A tryptophan sits in a loop at one edge of the binding site on the target, UPF0102 protein DCZ12_08750 from a Gammaproteobacteria bacterium. Beside it runs a helix with nonpolar side chains on its surface, flanked by further loops and a strand. All structures and shifts in binding described here are predictions, and none has been measured.

The target sequence is: MLKAKTTTIGKQAEKVALHYLTQQGLTLESQNFHSRWGEIDLIMRDHNATLIFVEVRSRKKSRYGNAASSVNITKQQKLIKTALVYLQKFKSPPNTRFDVIAIDHHTGDDLNAHIQWIQNAFESQG

The starting design, a 78-residue minibinder, is: DEDRIDEIIVNILLDMFPDQSSEDRRSLRRMRRRVENEEELDKEDKEELMRILERAPSKHGRMFRLLLRLLKQSIKNQ

Predicted structure:
Amino acid sequence: MLKAKTTTIGKQAEKVALHYLTQQGLTLESQNFHSRWGEIDLIMRDHNATLIFVEVRSRKKSRYGNAASSVNITKQQKLIKTALVYLQKFKSPPNTRFDVIAIDHHTGDDLNAHIQWIQNAFESQG
Amino acid sequence: DEDRIDEIIVNILLDMFPDQSSEDRRSLRRMRRRVENEEELDKEDKEELMRILERAPSKHGRMFRLLLRLLKQSIKNQ
């Protein structure tokens, strides 16, 4: 059996991201949604019913190689395809966007202390 | 794999965005029948699909830009 690459740190990062976004007023709609193309970590809704597809990233903090680094084009396309699978259940088009939660940490630091929320992360890359 | 994404795009346009012209909806329904019959959309179909997406209202611009990105990549991979 091929074991999933789920790690304790990865599961903790998703819990941290979910808690943070909930504190910002978002509501969880789905978690770990899978398609044949890939997986979306969190699917959230804001006050205006915008559907927000969230990629959670966690890594050791650095000056330039932080978790807020752009998601590569291949990964973006997989996330977009997976989001389209999710969207097929709707009869009316919701407003949508893709966000990144970047968690940069140092050894021994509280993960909550180093959260960056990058809204519309795929639009700024081109 | 890629032929399934074409079906998803056509279905989204037909089911979620009913305001296309009668001509555009007729083209989309033809494309849906092709993918339902396990036929691939040819280059001409994909170009027409891009033109339909480019006519979309700006209020749905983010969604349609994402769809255009996927479609353009599909053409490059052919």
């Amino acid at each position: 059996m091929l074991k999933a690459k789920t790690t304790t740190i990865g599961k903790q990062a998703e819990k941290v991201a979910l808690h943070y976004l909930t504190q910002q007023g978002l509501t969880l709609e789905s978690q770990n949604f899978h398609s044949r193309w890939g997986e979306i970590d969190l699917i959230m809704r804001d006050h205006n019913a915008t559907l927000i597809f969230v990629e959670v990233r966690s890594r050791k903090k650095s000056r330039y190689g932080n978790a807020a680094s752009s998601v590569n084009i291949t990964k973006q396309q997989k996330l977009i395809k997976t989001a389209l699978v999710y969207l097929q259940k709707f009869k009316s088009p919701p407003n949508t966007r893709f966000d990144v939660i970047a968690i940069d940490h140092h050894t021994g630091d509280d993960l909550n202390a180093h959260i960056q929320w990058i809204q519309n992360a795929f639009e700024s890359q081109g | 794999d890629e032929d399934r994404i074409d079906e998803i795009i056509v279905n989204i346009l037909l089911d979620m965005f009913p305001d296309q012209s009668s001509e555009d909806r007729r083209s989309l329904r033809r494309m849906r029948r092709r993918v339902e019959n396990e036929e691939e959309l040819d280059k001409e179909d994909k170009e027409e699909l891009m033109r339909i997406l480019e006519r979309a209202p700006s209020k749905h611009g983010r969604m349609f830009r994402l769809l255009l990105r996927l479609l353009k990549q599909s053409i490059k991979n052919q």

Binder helices 1 and 4 lie against the target helix that bears I80, K81 and L84. Each mutant is built on the current lead, the best design so far, and compared with it. Changes are always in the binder, and the residues they contact are the target's.

What do D1N and R62K do together? The pair is predicted to be damaging. D1 rests against W37, while R62 in helix 4 hydrogen-bonds to N120 and the T96 backbone and forms a salt bridge with E123. The mutant cannot be placed reliably on the target, so its contacts offer no explanation.

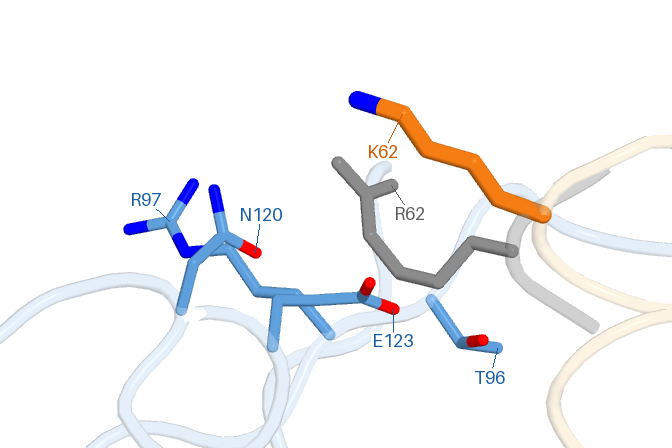
R62K overlaid on the earlier pose near T96, R97, N120 and E123, with the old side chain gray, the new one orange and target residues blue. Each close-up shows one of several predicted models, with close polar atoms joined by dashes; the discussion ignores those that don't recur across predictions.

How does D15R in helix 1 fare? It is predicted to be beneficial and becomes the current lead. Aspartate only grazes K91, whereas arginine hydrogen-bonds to the backbone of F90. Its longer reach and its hydrogen-bond donors probably suit this loop.

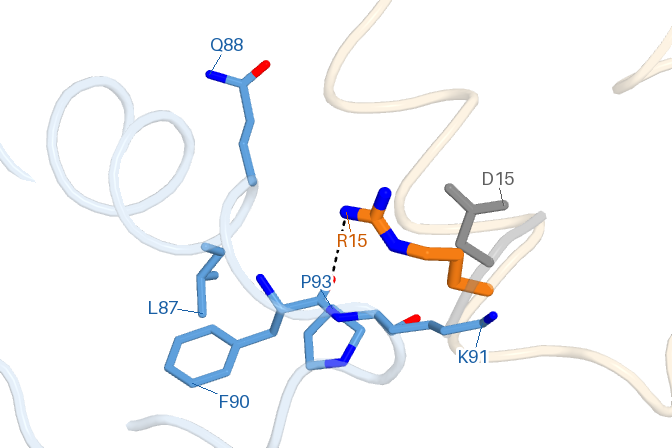
D15R near Q88, F90 and K91, with the old binder overlaid on the new pose.

What about I8S, also in helix 1? It is predicted to be neutral and is not kept. Isoleucine lies against L84 and Q88; serine instead makes a backbone hydrogen bond to Q88. The binder's I12 gains contact with L87 and Q88, which may compensate.

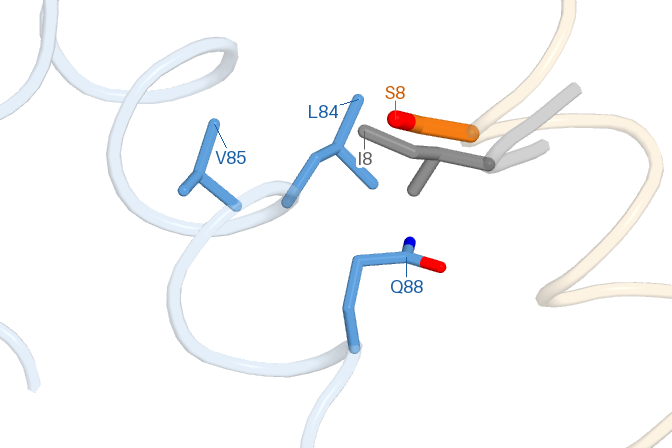
I8S beside L84, V85 and Q88.

What follows from combining I9A with L70I? The predicted effect is strongly negative. I9 hardly reaches L84, while L70 in helix 4 sits against Q77, I80 and K81. No dependable binding arrangement emerges for the mutant, leaving the cause open.

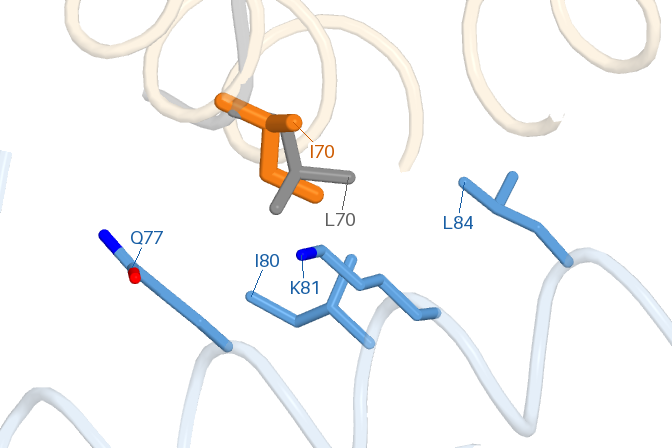
L70I beside Q77, I80, K81 and L84.

How does H60V, in a binder loop, compare? It scores below the current lead. Histidine hydrogen-bonds to N95, which the valine side chain cannot do. That loss may contribute, although contacts also shift elsewhere, with the binder's I8 leaving Q88 and its L70 leaving K81.

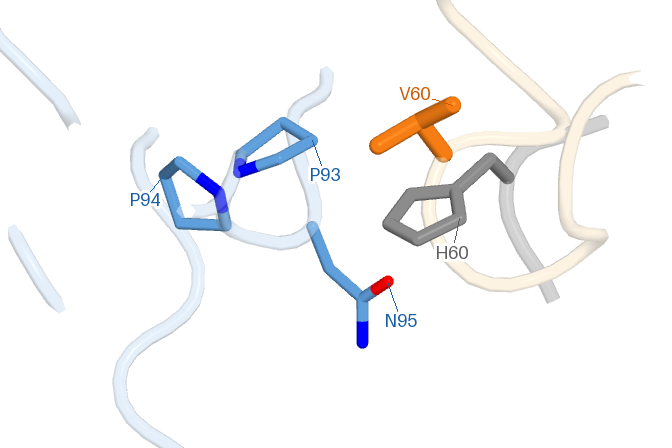
H60V next to P93, P94 and N95.

What happens with D3S and R4Y, early in helix 1? Together they are predicted to be advantageous, and both are carried forward. Position 3 makes no lasting contact before or after. R4 has none in the current lead either, but tyrosine lies against W37 and hydrogen-bonds to Q88. The aromatic pairing is a plausible source of the gain, though it is not tested alone.

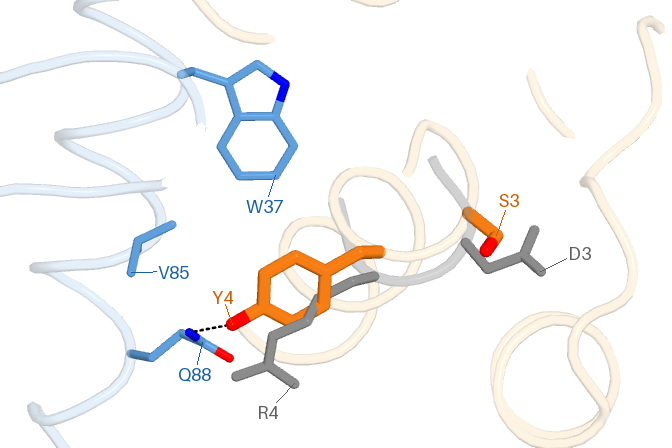
R4Y and D3S, with W37, V85 and Q88.

And I5M together with L67I? This mutant is expected to help binding and becomes the current lead. Flexible methionine keeps the contacts with W37 and K81 and also reaches L84, while position 67 in helix 4 touches L84 either way. The binder's Y4 trades its Q88 hydrogen bond for contact with R36, and its I12 gains L84. Fuller coverage of that leucine may explain the result.

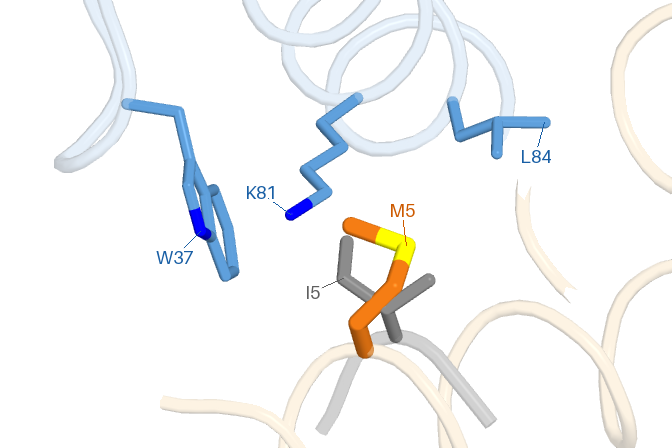
I5M among W37, K81 and L84.

Where do V35A and R62H leave the design? They are predicted to be tolerated, and the current lead stays. Position 35, in helix 2, has no persistent target contact. Histidine at 62 gives up R97 and the N120 hydrogen bond and settles against E123, suggesting that arginine's contacts here are replaceable.

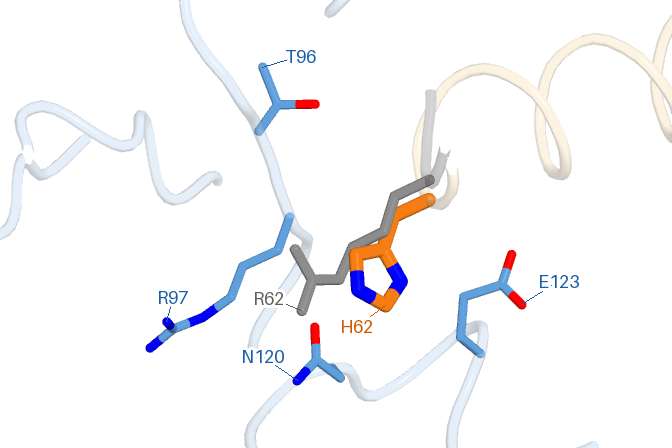
R62H near T96, R97, N120 and E123.

What is the effect of D1E with R69H? The combination is predicted to be deleterious. Either acid at position 1 only brushes R36 and W37. R69 in helix 4 hydrogen-bonds to Q76 and the F122 backbone, whereas the shorter histidine merely skims I73. Those lost bonds are the likelier cause, though the binder's M63 also loses L84.

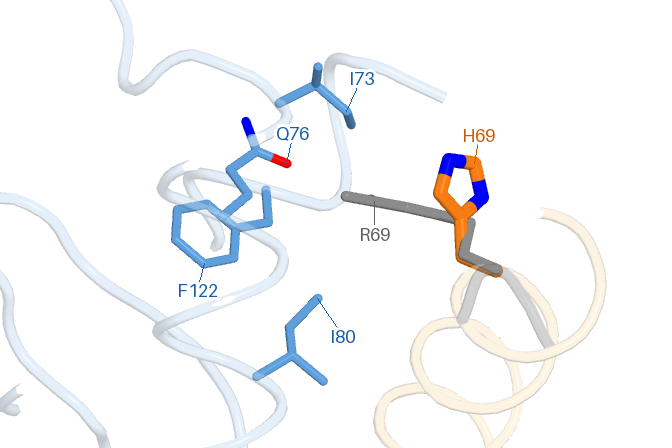
R69H with I73, Q76, I80 and F122.

How does L70I fare when paired with D1S? Predicted binding is about unchanged, and neither change is kept. Position 1 remains marginal, and isoleucine retains I80 and K81 while losing Q77. This casts suspicion on I9A in the earlier pairing, although the lead has changed since then.

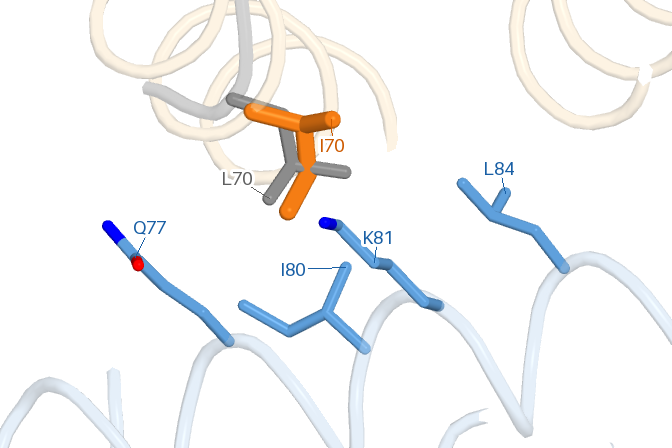
L70I facing Q77, I80, K81 and L84.

What comes of E2Y plus R15Q? They are expected to hurt binding. Tyrosine loses the salt bridge from E2 to K81. Glutamine makes only glancing contacts where R15 hydrogen-bonds to the backbones of Q88 and F90. Either loss could account for the decline.

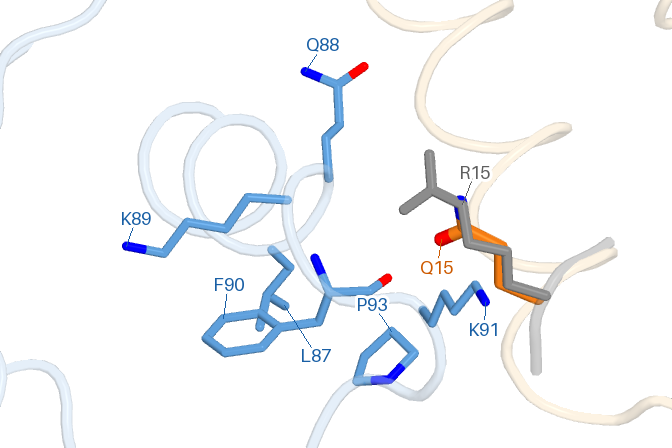
R15Q near Q88, F90, K91 and P93.

What if Y4E accompanies R62N? The mutant scores level with the current lead and is set aside. Glutamate stays against W37 and forms a salt bridge with R36. Asparagine hydrogen-bonds to N120, E123 and the T96 backbone. Both positions seem able to use other polar interactions.

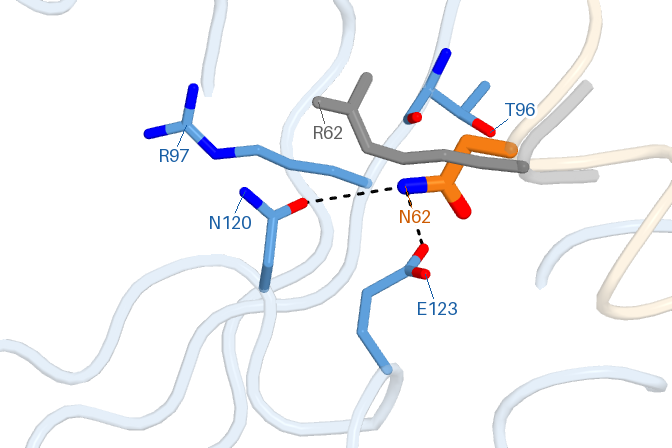
R62N among T96, R97, N120 and E123.

How about R32K in helix 2? It is predicted to be neutral and is not adopted. Neither side chain engages the target steadily, and the charge is conserved. The binder's R15 loses some contact with Q88, at no evident cost.

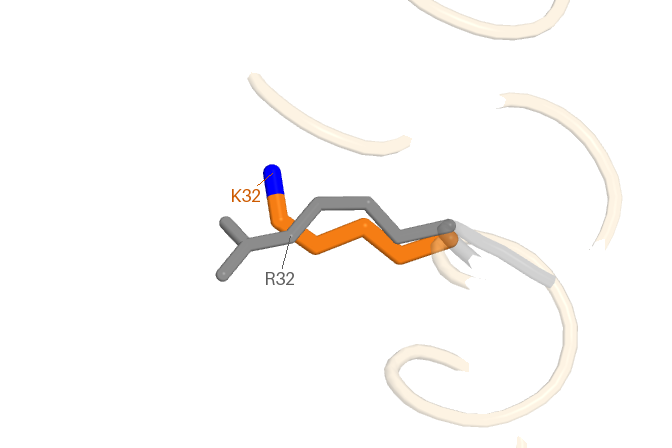
R32K, with no target residue close enough to draw.

What do H60Y and L66I bring? Their predicted effect is negative. Tyrosine leans on P93, where histidine now only skirts the loop. Position 66 in helix 4 keeps I80 and F98, but the binder's M63 loses L84 and T96 and its L70 loses Q77, hinting that the helix sits less snugly.

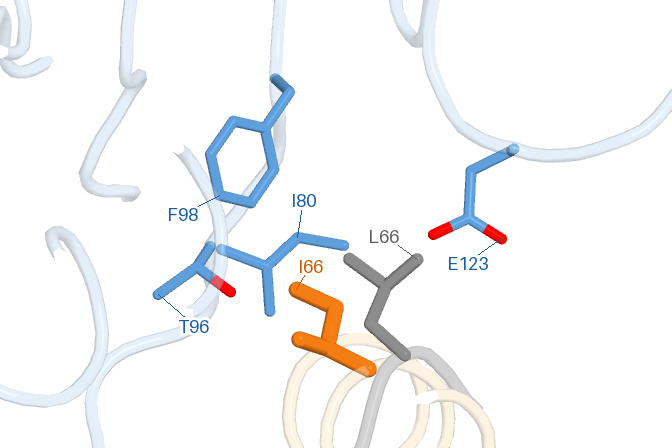
L66I with I80, T96, F98 and E123.

And L66I alone? It is predicted to be damaging. Both side chains touch I80 and F98, so the contacts do not explain the result. Isoleucine branches closer to the backbone and may fit this spot, or the helix, less well.

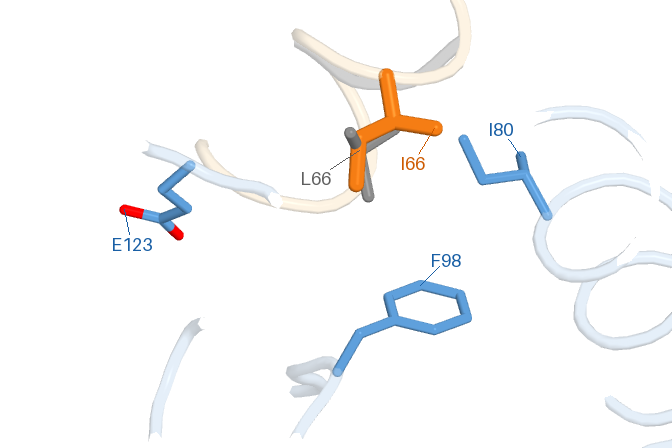
L66I beside I80, F98 and E123.

How do I12V and Q73L perform? They are predicted to be tolerated, leaving the current lead in place. Valine touches L87 instead of L84, and the binder's M5 also loses L84, perhaps offset by its I8 reaching W37 and its R15 reaching P93. Position 73 stays at the fringe of Q77.

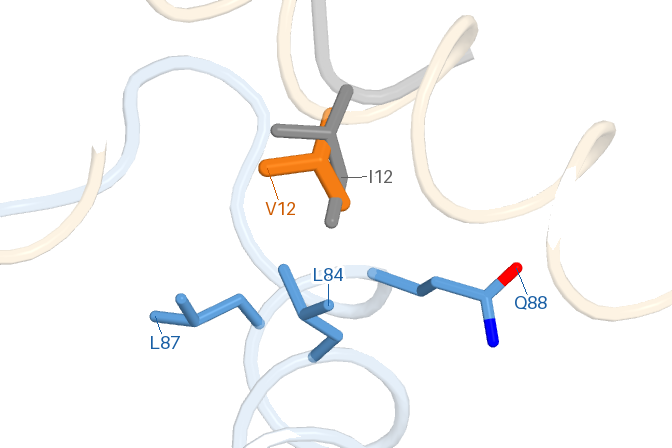
I12V near L84, L87 and Q88.

What happens when Y4W joins M63Q? The mutant scores far below the current lead. Tryptophan keeps tyrosine's contacts with R36 and W37. Glutamine in helix 4 retains T96 and hydrogen-bonds to the P94 backbone, but abandons L84 and L87. Uncovering those leucines in this pose may be costly, though the bulkier tryptophan could also contribute.

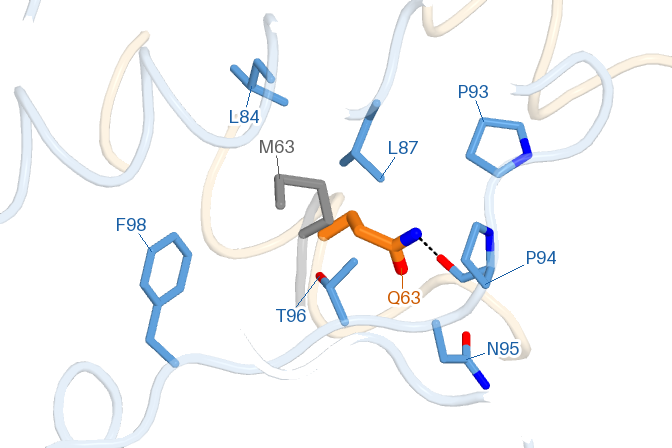
M63Q with L84, L87, P94 and T96.

What about M63R with L66K? The pair is predicted to be neutral and is not kept. Arginine leaves L84, L87 and T96 for P93, P94 and N95. Lysine leaves I80 and F98 for a salt bridge with E123 and a hydrogen bond to the T96 backbone. The binder shifts as well, bringing its M16 onto L87, so these charges are apparently accommodated by a different arrangement.

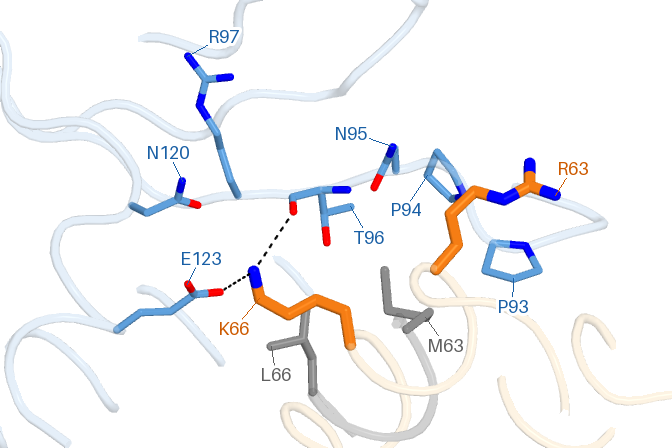
M63R and L66K near P93, P94, N95, T96 and E123, with the old binder overlaid on the new pose.

The best design overall is the I5M and L67I mutant, which also carries D3S, R4Y and D15R. It scores far above the starting design, and its interface is predicted with confidence.

Its sequence is: DESYMDEIIVNILLRMFPDQSSEDRRSLRRMRRRVENEEELDKEDKEELMRILERAPSKHGRMFRLILRLLKQSIKNQ

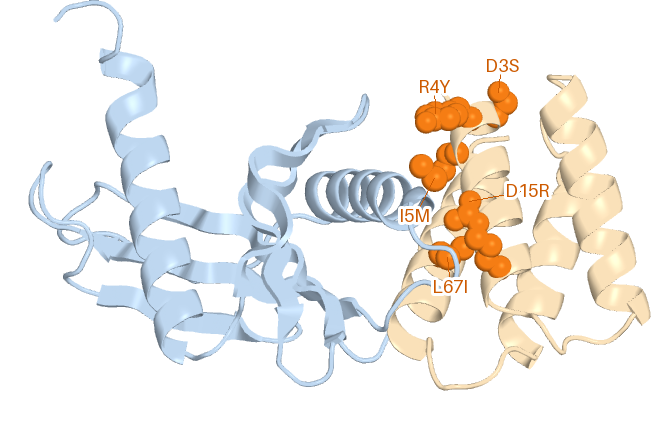
The final complex, with the target pale blue, the binder pale orange and the side chains that differ from the start as orange spheres.

The predictions favor a nonpolar center over the target's I80, L84, L87 and F98, supplied by the binder's M5, I12, M63, L66, I67 and L70. Leucine is preferred to isoleucine at 66, and charges at 63 and 66 are tolerated only as a pair tested together, with a shifted pose. Around the center, the predictions favor arginines at binder positions 15 and 69, long enough to hydrogen-bond to the target backbone at Q88, F90 and F122. Tyrosine or glutamate at binder position 4 suits the target's R36 and W37, and the binder's E2 complements the target's K81. Binder positions 8 and 62 accept some smaller polar residues.

The predictions argue against L66I, and against H60V where histidine bonds to the target's N95. With less certainty, because these changes come in pairs, they also discourage shortening either of the two arginines, removing the acid at 2, placing glutamine at 63 or trimming I9 to alanine.